# Mutating a nanobody against a Sandarakinorhabdus limnophila protein

The target is a substrate-binding domain-containing protein from Sandarakinorhabdus limnophila.

Target sequence: MDAERVIARERLGLVGPPGLLHRPLRFPQDLTNLPVLLPAKGLDIRTGFDQLLDQAGIQPIILAEVDDMAMLRLLARSSDALTLVPPIVVKDELAAGTLVEVFTIPGLTEEFHAITQRRRFPNPLLRELLEG

Starting nanobody, numbered sequentially: QVQLQESGGGLVQAGGSLRVSCAASGRTSRIRTMAWFRQAPGKEREFLAAMNRAGATSYGDSVRGRFTISRDYAKNSVDLQLDGLRPEDTAVYYCAALEYYGLDITEEDVAYWGQGTQVTVSS

Here is the predicted structure of the unmutated complex.
């Protein structure tokens, strides 16, 4: 029984550079018009996010999908896009104002357990459209 | 400082087609959305179409299905193809640039305007 001990629960949000949006994000409708960076398919948080978008008939413009939170942070810092990520992962960027949280996803959290997180190869999708 | 230059306006008969183009120059790295508006005499500016850097588009209701916005990467321009033109489409057509990705656009959202190009549709 390895899921009994939760070290932390972190909400999921959409973060991006300041000034991407001229009005508050309407979730999920506005995502058809915005470039996004996502955790890879198969992760629980990605499945939940996909389910919310599917229920609304929304398909976002996906610039990249990665299975490594460190890589996701690096892309969020360097891309002119929204990133689905727990805000704690980018806390320094949020404190510095180089990223802002534009939306908190209702009902979607990332649980951090006492079990060691497994490392995976990132999907090597590089898109020239990730430049800001 | 961003400069927008429209071209391609002119006189065309009803039912005809015309392509207007907008080239942006200067500090364009902050431009996330390009849009077209028009203004007929005595009327307020009307939103026609927009395209953002990610390739998403939106259209005003009055022109949906007749006008098509596209990007010419070779010319670094954003074009509006005007098909099925009617005398009511006679107006000055303005290029607009926005620093936001959003496609729900009003005049107040626009950071930079072009000087406009005249389109005249004869019956």
């Amino acid at each position: 029984m390895d899921a009994e001990r939760v070290i932390a629960r972190e909400r999921l949000g959409l973060v991006g550079p300041p000034g991407l949006l001229h009005r508050p994000l309407r979730f999920p409708q506005d995502l058809t018009n915005l470039p996004v960076l996502l955790p890879a398919k198969g992760l629980d948080i990605r499945t939940g996010f996909d389910q919310l978008l599917d229920q609304a008939g929304i398909q976002p413009i996906i610039l990249a999908e990665v299975d490594d939170m460190a890589m996701l942070r690096l892309l969020a810092r360097s891309s002119d896009a929204l990133t689905l990520v727990p805000p704690i992962v980018v806390k320094d960027e949020l404190a510095a104002g180089t990223l802002v949280e534009v939306f908190t996803i209702p009902g979607l959290t990332e649980e951090f357990h006492a079990i060691t997180q497994r490392r995976r190869f990132p999907n090597p999708l590089l898109r020239e459209l990730l430049e800001g | 400082q961003v400069q927008l230059q429209e071209s391609g306006g002119g006189l065309v008969q009803a039912g005809g087609s015309l392509r207007v183009s907008c080239a942006a120059s200067g500090r364009t790295s902050r431009i996330r959305t390009m849009a077209w508006f028009r203004q007929a005499p005595g009327k307020e500016r009307e939103f026609l179409a927009a395209m953002n850097r990610a390739g998403a588009t939106s259209y005003g209701d009055s022109v949906r299905g007749r006008f098509t916005i596209s990007r010419d990467y070779a010319k670094n321009s954003v074009d509006l193809q005007l098909d099925g033109l009617r005398p009511e489409d006679t107006a000055v057509y303005y290029c607009a640039a926005l620093e936001y990705y959003g496609l729900d656009i009003t005049e107040e959202d626009v950071a930079y305007w072009g000087q406009g190009t005249q389109v005249t549709v004869s019956s």

All structures and binding outcomes here are computed predictions, not measurements.

## Trial 1

The binder receives A54L in CDR2 and Y101F and G102E in CDR3. Ala54 packs against target Pro35 and Ile61, Tyr101 hydrogen-bonds to target Leu20 and Asp80, and Gly102 grazes target His22. Does the binder become less sticky?

Prediction: Yes, less sticky, so the starting design remains the current lead. Leu54 keeps the packing and Glu102 hydrogen-bonds to His22, but Phe101 loses its hydrogen bonds, which may outweigh that gain.

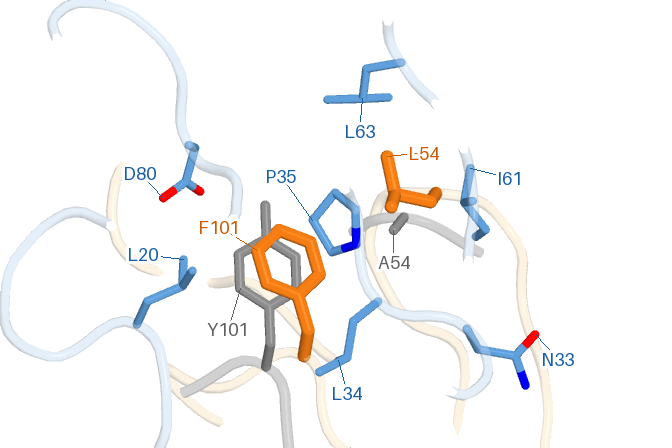
Y101F and A54L near target Leu20, Pro35, Ile61 and Asp80, with old side chains gray, new ones orange and target residues blue. Only one of the repeated predictions is pictured each time, with dashes for its possible hydrogen bonds; the text goes by what most predictions agree on, which may be fewer bonds.

## Trial 2

The mutations are R53G, Y100F, D104L and D109K. Binder Arg53 and Asp104 form salt bridges with target Asp80 and Arg23, respectively. Tyr100 packs on target Leu21 and His22, and Asp109 brushes His22. Does the grip weaken or strengthen?

Prediction: It weakens greatly, and the lead stays. No reliable complex emerges. Removing salt bridges while making CDR3 more positive near a target arginine is a plausible cause.

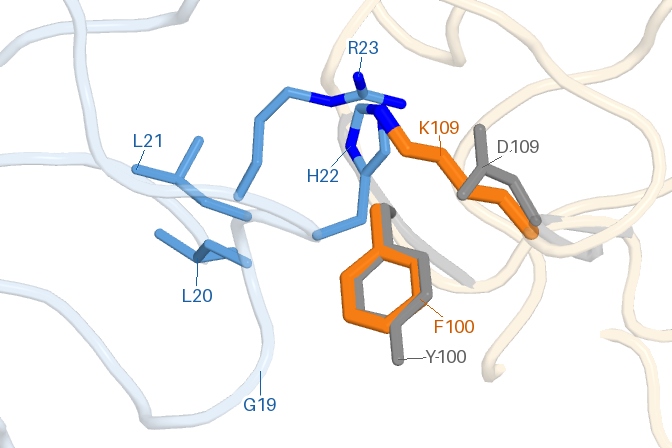
Y100F and D109K, overlaid on the earlier pose, near target Leu21, His22 and Arg23.

## Trial 3

A56G trims a CDR2 residue resting on target Asn33, and Y100F removes the hydroxyl from the ring against target Leu21 and His22. Is this a worse binder than the current lead?

Prediction: No, it binds better and becomes the current lead. Phe100 keeps the packing, suggesting that the hydroxyl is dispensable, while Gly56 only skims Asn33 and Ile61. The contacts do not explain the gain.

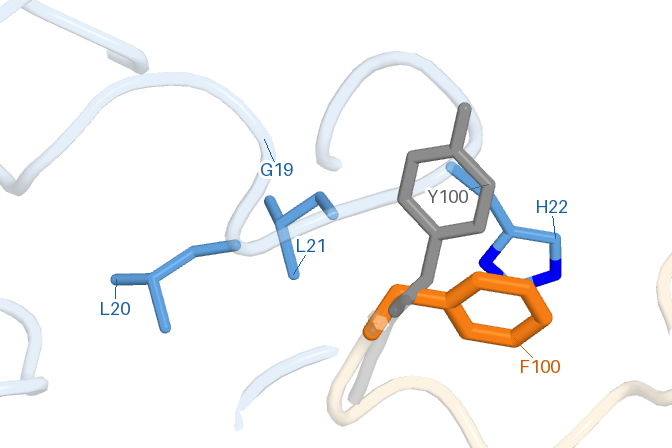
Y100F beside target Leu21 and His22.

## Trial 4

This trial combines G55R, E99N and L103V. Binder Gly55 and Glu99 lightly touch target Ile61 and Gly19, respectively, and Leu103 packs on target Asn33. How well does the variant bind?

Prediction: Probably about as well as before, so the lead stands. Arg55 and Asn99 remain marginal. Val103 packs on target Asp30 and takes over binder Asp104's backbone hydrogen bond to target His22, while Asp104 gains a salt bridge with target Arg26. These exchanges may balance out.

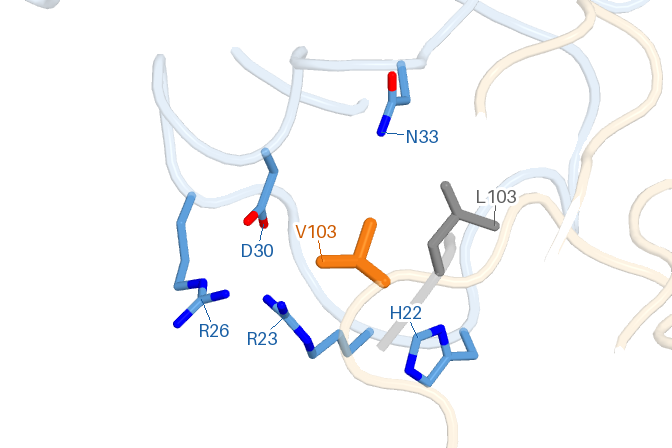
L103V among target His22, Arg26, Asp30 and Asn33.

## Trial 5

E99D shortens a side chain at the edge of target Gly19, and F100L replaces the ring on target Leu21 and His22. How does the affinity compare with the current lead's?

Prediction: It falls far short, and the lead is kept. The binder finds no dependable placement. Since residue 99 contributes little contact, losing the flat aromatic face is the likelier cause.

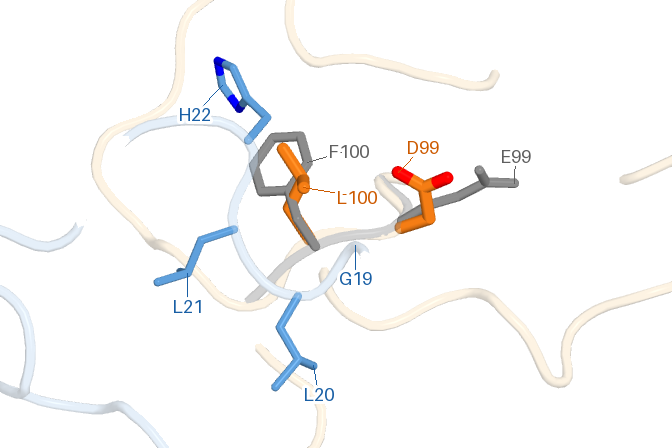
F100L and E99D near target Gly19, Leu21 and His22.

## Trial 6

R53F removes the binder's CDR2 salt bridge to target Asp80. G102Y adds a ring where glycine grazes target Leu20, His22 and Leu34. Does the binder become less sticky?

Prediction: No, about equally sticky, and the lead is unchanged. Phe53 makes no lasting contact, while Tyr102 packs broadly, including on target Leu21, Leu25 and Leu34, and hydrogen-bonds to the Arg23 backbone. More contact evidently need not improve the prediction.

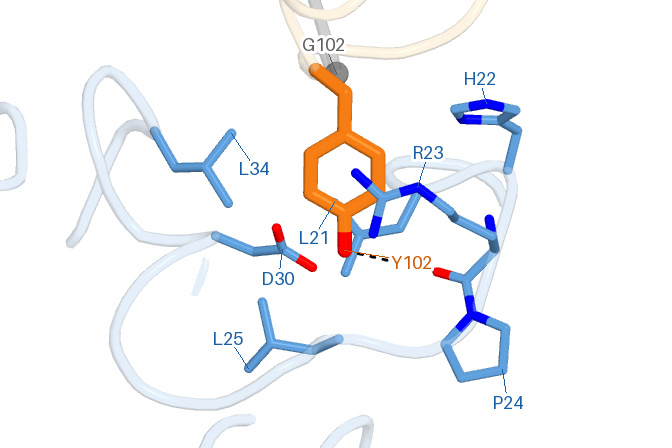
G102Y among target Leu21, Arg23, Leu25 and Leu34.

## Trial 7

The mutations are R53K, Y101P, L103V and D104P. Binder Arg53 pairs with target Asp80, and Leu103 rests on target Asn33. Tyr101 and Asp104 use their backbones to hydrogen-bond to the target's Leu20–Arg23 loop. Does the grip weaken or strengthen?

Prediction: It weakens sharply, so the lead holds. No convincing complex forms. Proline lacks a backbone NH and restricts loop shape, so it probably disrupts CDR3's pairing with the target loop.

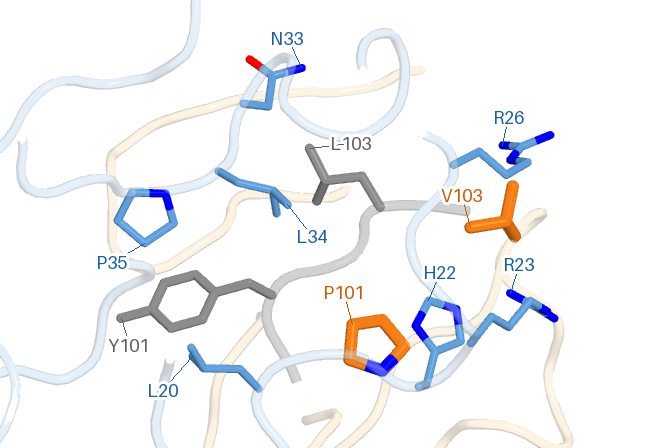
Y101P and L103V, overlaid on the earlier pose, near target Leu20, His22 and Asn33.

## Trial 8

Here the binder receives G56A, T57A, F100G and T106D. Gly56 skims target Asn33, Thr57's backbone hydrogen-bonds to it, Phe100 covers target Leu21 and His22, and Thr106 has no steady partner. Is this a worse binder?

Prediction: Yes, it binds worse, and the lead stays. Ala56 packs on Asn33 and Asp106 brushes target Arg23, but Ala57 loses contact and Gly100 hardly reaches the target. Binder Asp104 also loses its salt bridge to Arg23. Removing the ring may loosen CDR3.

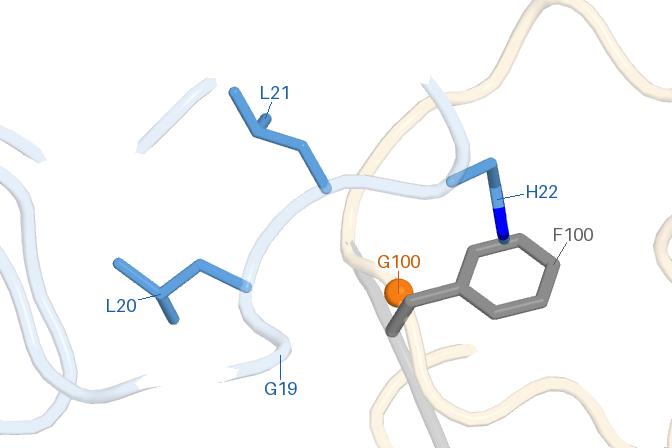
F100G beside target Gly19, Leu20, Leu21 and His22.

## Trial 9

R32S changes a CDR1 arginine that hydrogen-bonds to target Gly19, packs on Leu20 and forms a salt bridge with Asp80. D104P replaces the binder's partner for target Arg23. How well does the variant bind?

Prediction: Probably far less well, leaving the lead in place. Its position on the target is uncertain. Both mutations remove charge pairs, so either could be responsible.

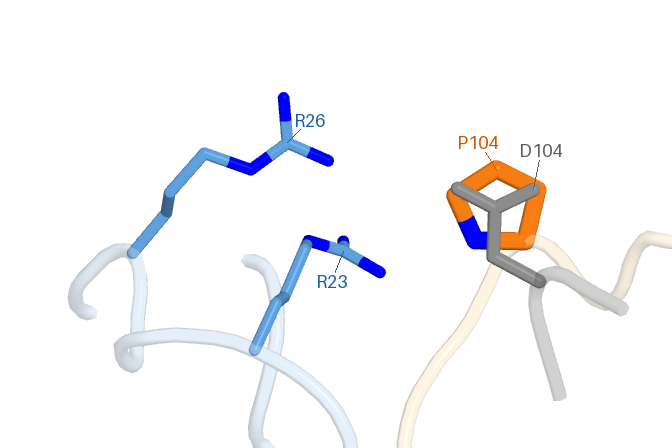
D104P near target Arg23 and Arg26.

## Trial 10

This trial makes R32T, N52S, G56I and F100T. Binder Arg32 spans target Gly19, Leu20 and Asp80, and Phe100 covers target Leu21 and His22. Asn52 hydrogen-bonds to the backbone of target Asn33, which Gly56 skims. How does the affinity compare with the current lead's?

Prediction: It falls far below, and the lead remains. No trustworthy arrangement appears. Threonine probably supplies neither arginine's reach and charge nor phenylalanine's broad surface, though the CDR2 mutations may also contribute.

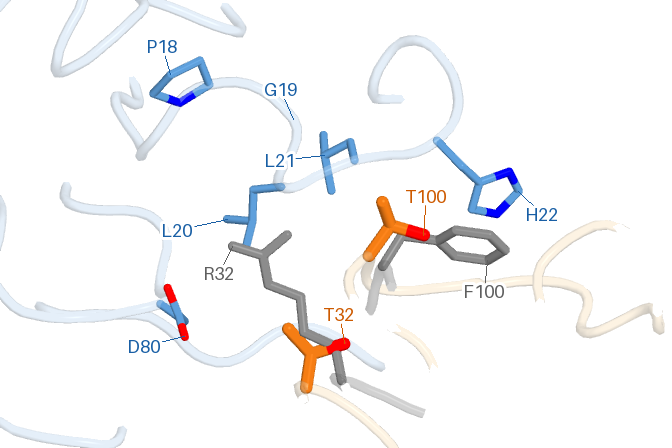
F100T and R32T near target Gly19, Leu20, His22 and Asp80.

## Trial 11

E99S, L103V and E108D all lie in CDR3. Glu99 grazes target Gly19, Leu103 packs on target Asn33, and Glu108 makes no steady contact. Does the binder become less sticky?

Prediction: No, it becomes stickier, and this is now the current lead. Val103 packs on target Asp30, and binder Asp104 adds a salt bridge with target Arg26. Ser99 remains marginal and Asp108 stays clear. Trial 4 shows the same rearrangement without a gain, so L103V cannot take sole credit.

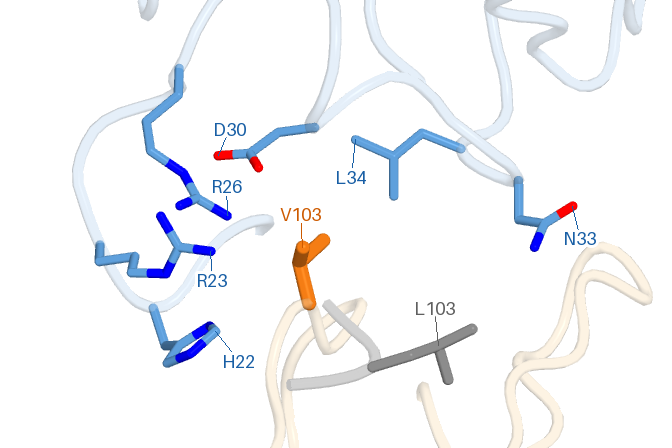
L103V among target His22, Arg26, Asp30 and Asn33.

## Trial 12

The mutations are T57A, L98F and T106D. Binder Thr57's backbone hydrogen-bonds to target Asn33, while Leu98 and Thr106 have no regular target partners. Does the grip weaken or strengthen?

Prediction: Neither, it is essentially unchanged, and the lead stays. Ala57 keeps the hydrogen bond, which needs no threonine side chain, and Phe98 and Asp106 stay off the target.

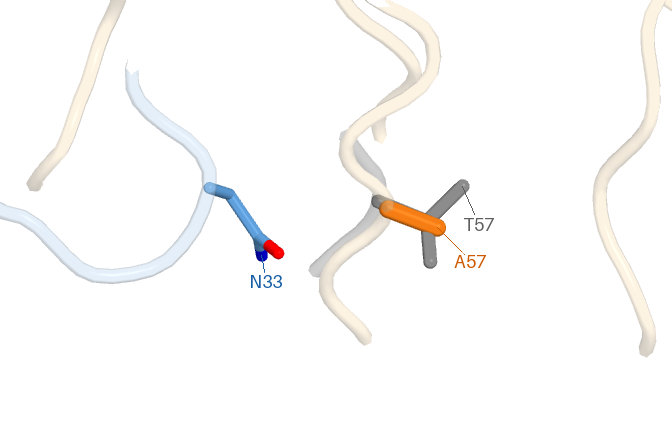
T57A beside target Asn33.

## Trial 13

This trial combines R53A, L98F, G102V and T106D. Binder Arg53 pairs with target Asp80, Gly102 brushes target His22, and Leu98 and Thr106 lack steady contacts. Is this a worse binder?

Prediction: No, it binds better and takes over as the current lead. None of the new residues holds a contact, and binder Tyr101 loses its hydrogen bonds to Asp80, so contacts do not explain the gain. L98F and T106D appear in the neutral trial 12, which tentatively points to R53A or G102V.

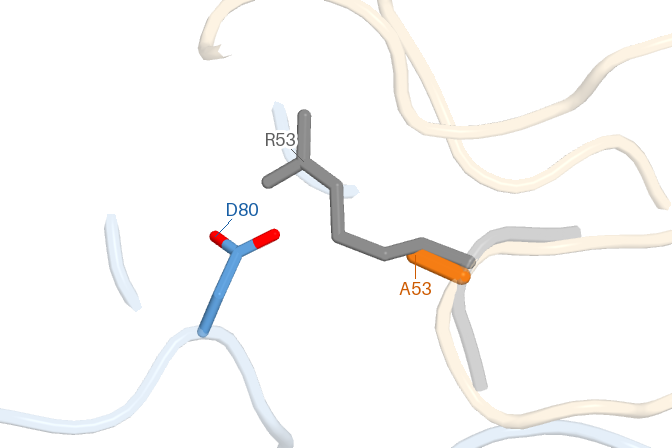
R53A near target Asp80.

## Trial 14

R32K alters the binder arginine spanning target Gly19, Leu20 and Asp80. Y101E replaces the ring packed on target Leu20, Leu34 and Pro35. How well does the variant bind?

Prediction: Probably much less well, so the lead is retained. No credible binding position is found. Glutamate likely suits this hydrophobic patch beside Asp80 poorly, and lysine may not reproduce arginine's hydrogen bonding.

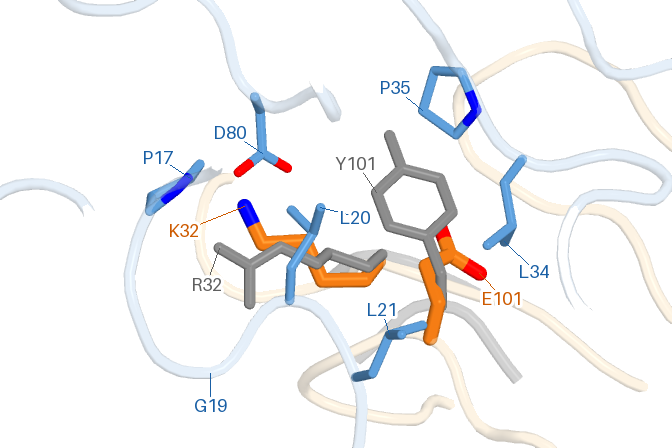
Y101E and R32K, overlaid on the earlier pose, near target Leu20, Leu34, Pro35 and Asp80.

## Trial 15

The binder receives R32S, G56A, F100Y and Y101F. Arg32 pairs with target Asp80, Gly56 skims target Asn33 and Ile61, and the two rings pack around the target's Leu20–His22 segment. How does the affinity compare with the current lead's?

Prediction: It falls far short, and the lead stands. The complex is not reliably modelled. Ala56 and Tyr100 both occur in the starting design, so suspicion falls on losing Arg32, perhaps compounded by Y101F.

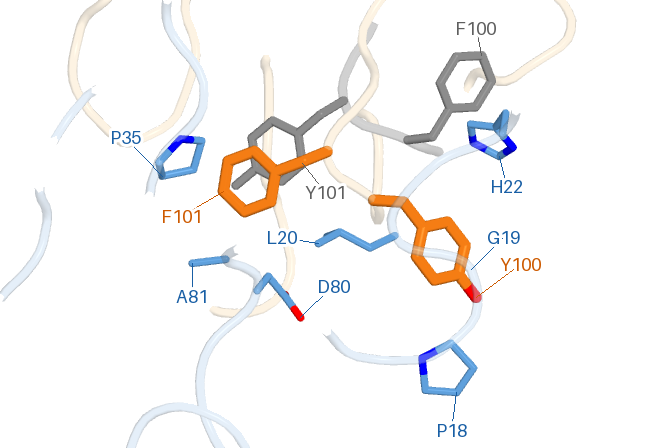
Y101F and F100Y near target Leu20, His22, Pro35 and Asp80.

## Trial 16

G56E puts a charge where the binder skims target Asn33 and Ile61. V103A shrinks the side chain on target Asp30. Does the binder become less sticky?

Prediction: Yes, far less sticky, and the lead stays. No well-defined complex results. Glutamate may crowd the CDR2 contact, and alanine may leave a gap beside Asp30.

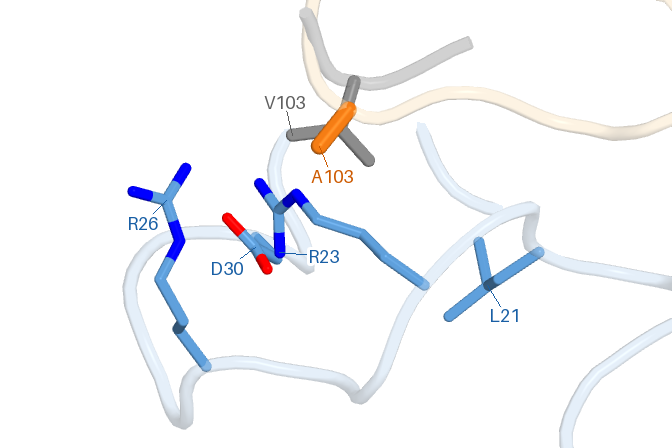
V103A, overlaid on the earlier pose, near target Arg23, Arg26 and Asp30.

## Trial 17

F100G removes the ring on target Leu21 and His22. Y101F removes the hydroxyl from the ring on target Leu20, Leu34 and Pro35. Does the grip weaken or strengthen?

Prediction: It weakens greatly, so the lead is kept. Phe101 retains its packing and adds a backbone hydrogen bond with His22, but Gly100 only grazes the target, and binder Asp104 lies close to the like-charged target Asp30. Lost packing and repulsion probably both contribute.

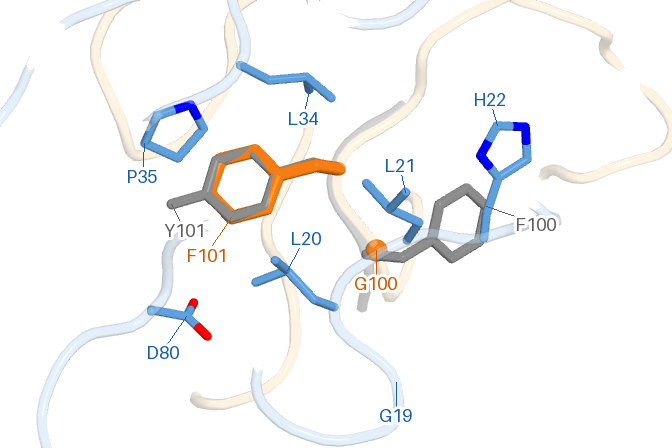
Y101F and F100G near target Leu20, His22, Leu34 and Pro35.

## The final design

The best design comes from trial 13 and carries R53A, A56G, L98F, E99S, Y100F, G102V, L103V, T106D and E108D. It is predicted to bind far better than the start, with a confidently modelled interface.

Final sequence: QVQLQESGGGLVQAGGSLRVSCAASGRTSRIRTMAWFRQAPGKEREFLAAMNAAGGTSYGDSVRGRFTISRDYAKNSVDLQLDGLRPEDTAVYYCAAFSFYVVDIDEDDVAYWGQGTQVTVSS

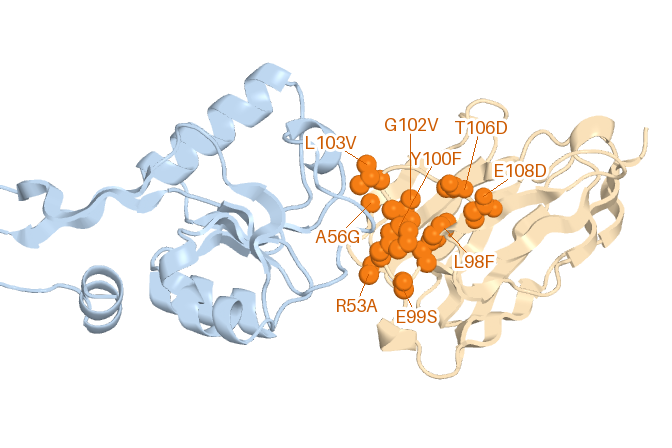
The final complex, with the target pale blue, the binder pale orange and side chains that differ from the start as orange spheres.

## What this target wants

The predictions favor a binder that grips the target's Gly19–Arg23 loop. Binder Arg32 reaches Gly19, Leu20 and Asp80. An aromatic residue at binder position 100 covers Leu21 and His22, while Tyr101 pairs backbones with Leu20 and packs on Leu34 and Pro35. Binder Val103 rests on target Asp30, Asp104 pairs with Arg23 and Arg26, and Asp109 hydrogen-bonds to His22.

In CDR2, they favor small Ala54 against target Pro35 and Ile61, and Gly56 beside Asn33, to which binder Asn52 and the backbone of residue 57 hydrogen-bond. The salt bridge from binder Arg53 appears dispensable.

The predictions disfavor replacing binder Arg32, Tyr101 or Asp104, losing the ring at 100, putting proline in the contacting stretch of CDR3, and placing large side chains at 56. Because mutations always come in groups here, each preference is an inference.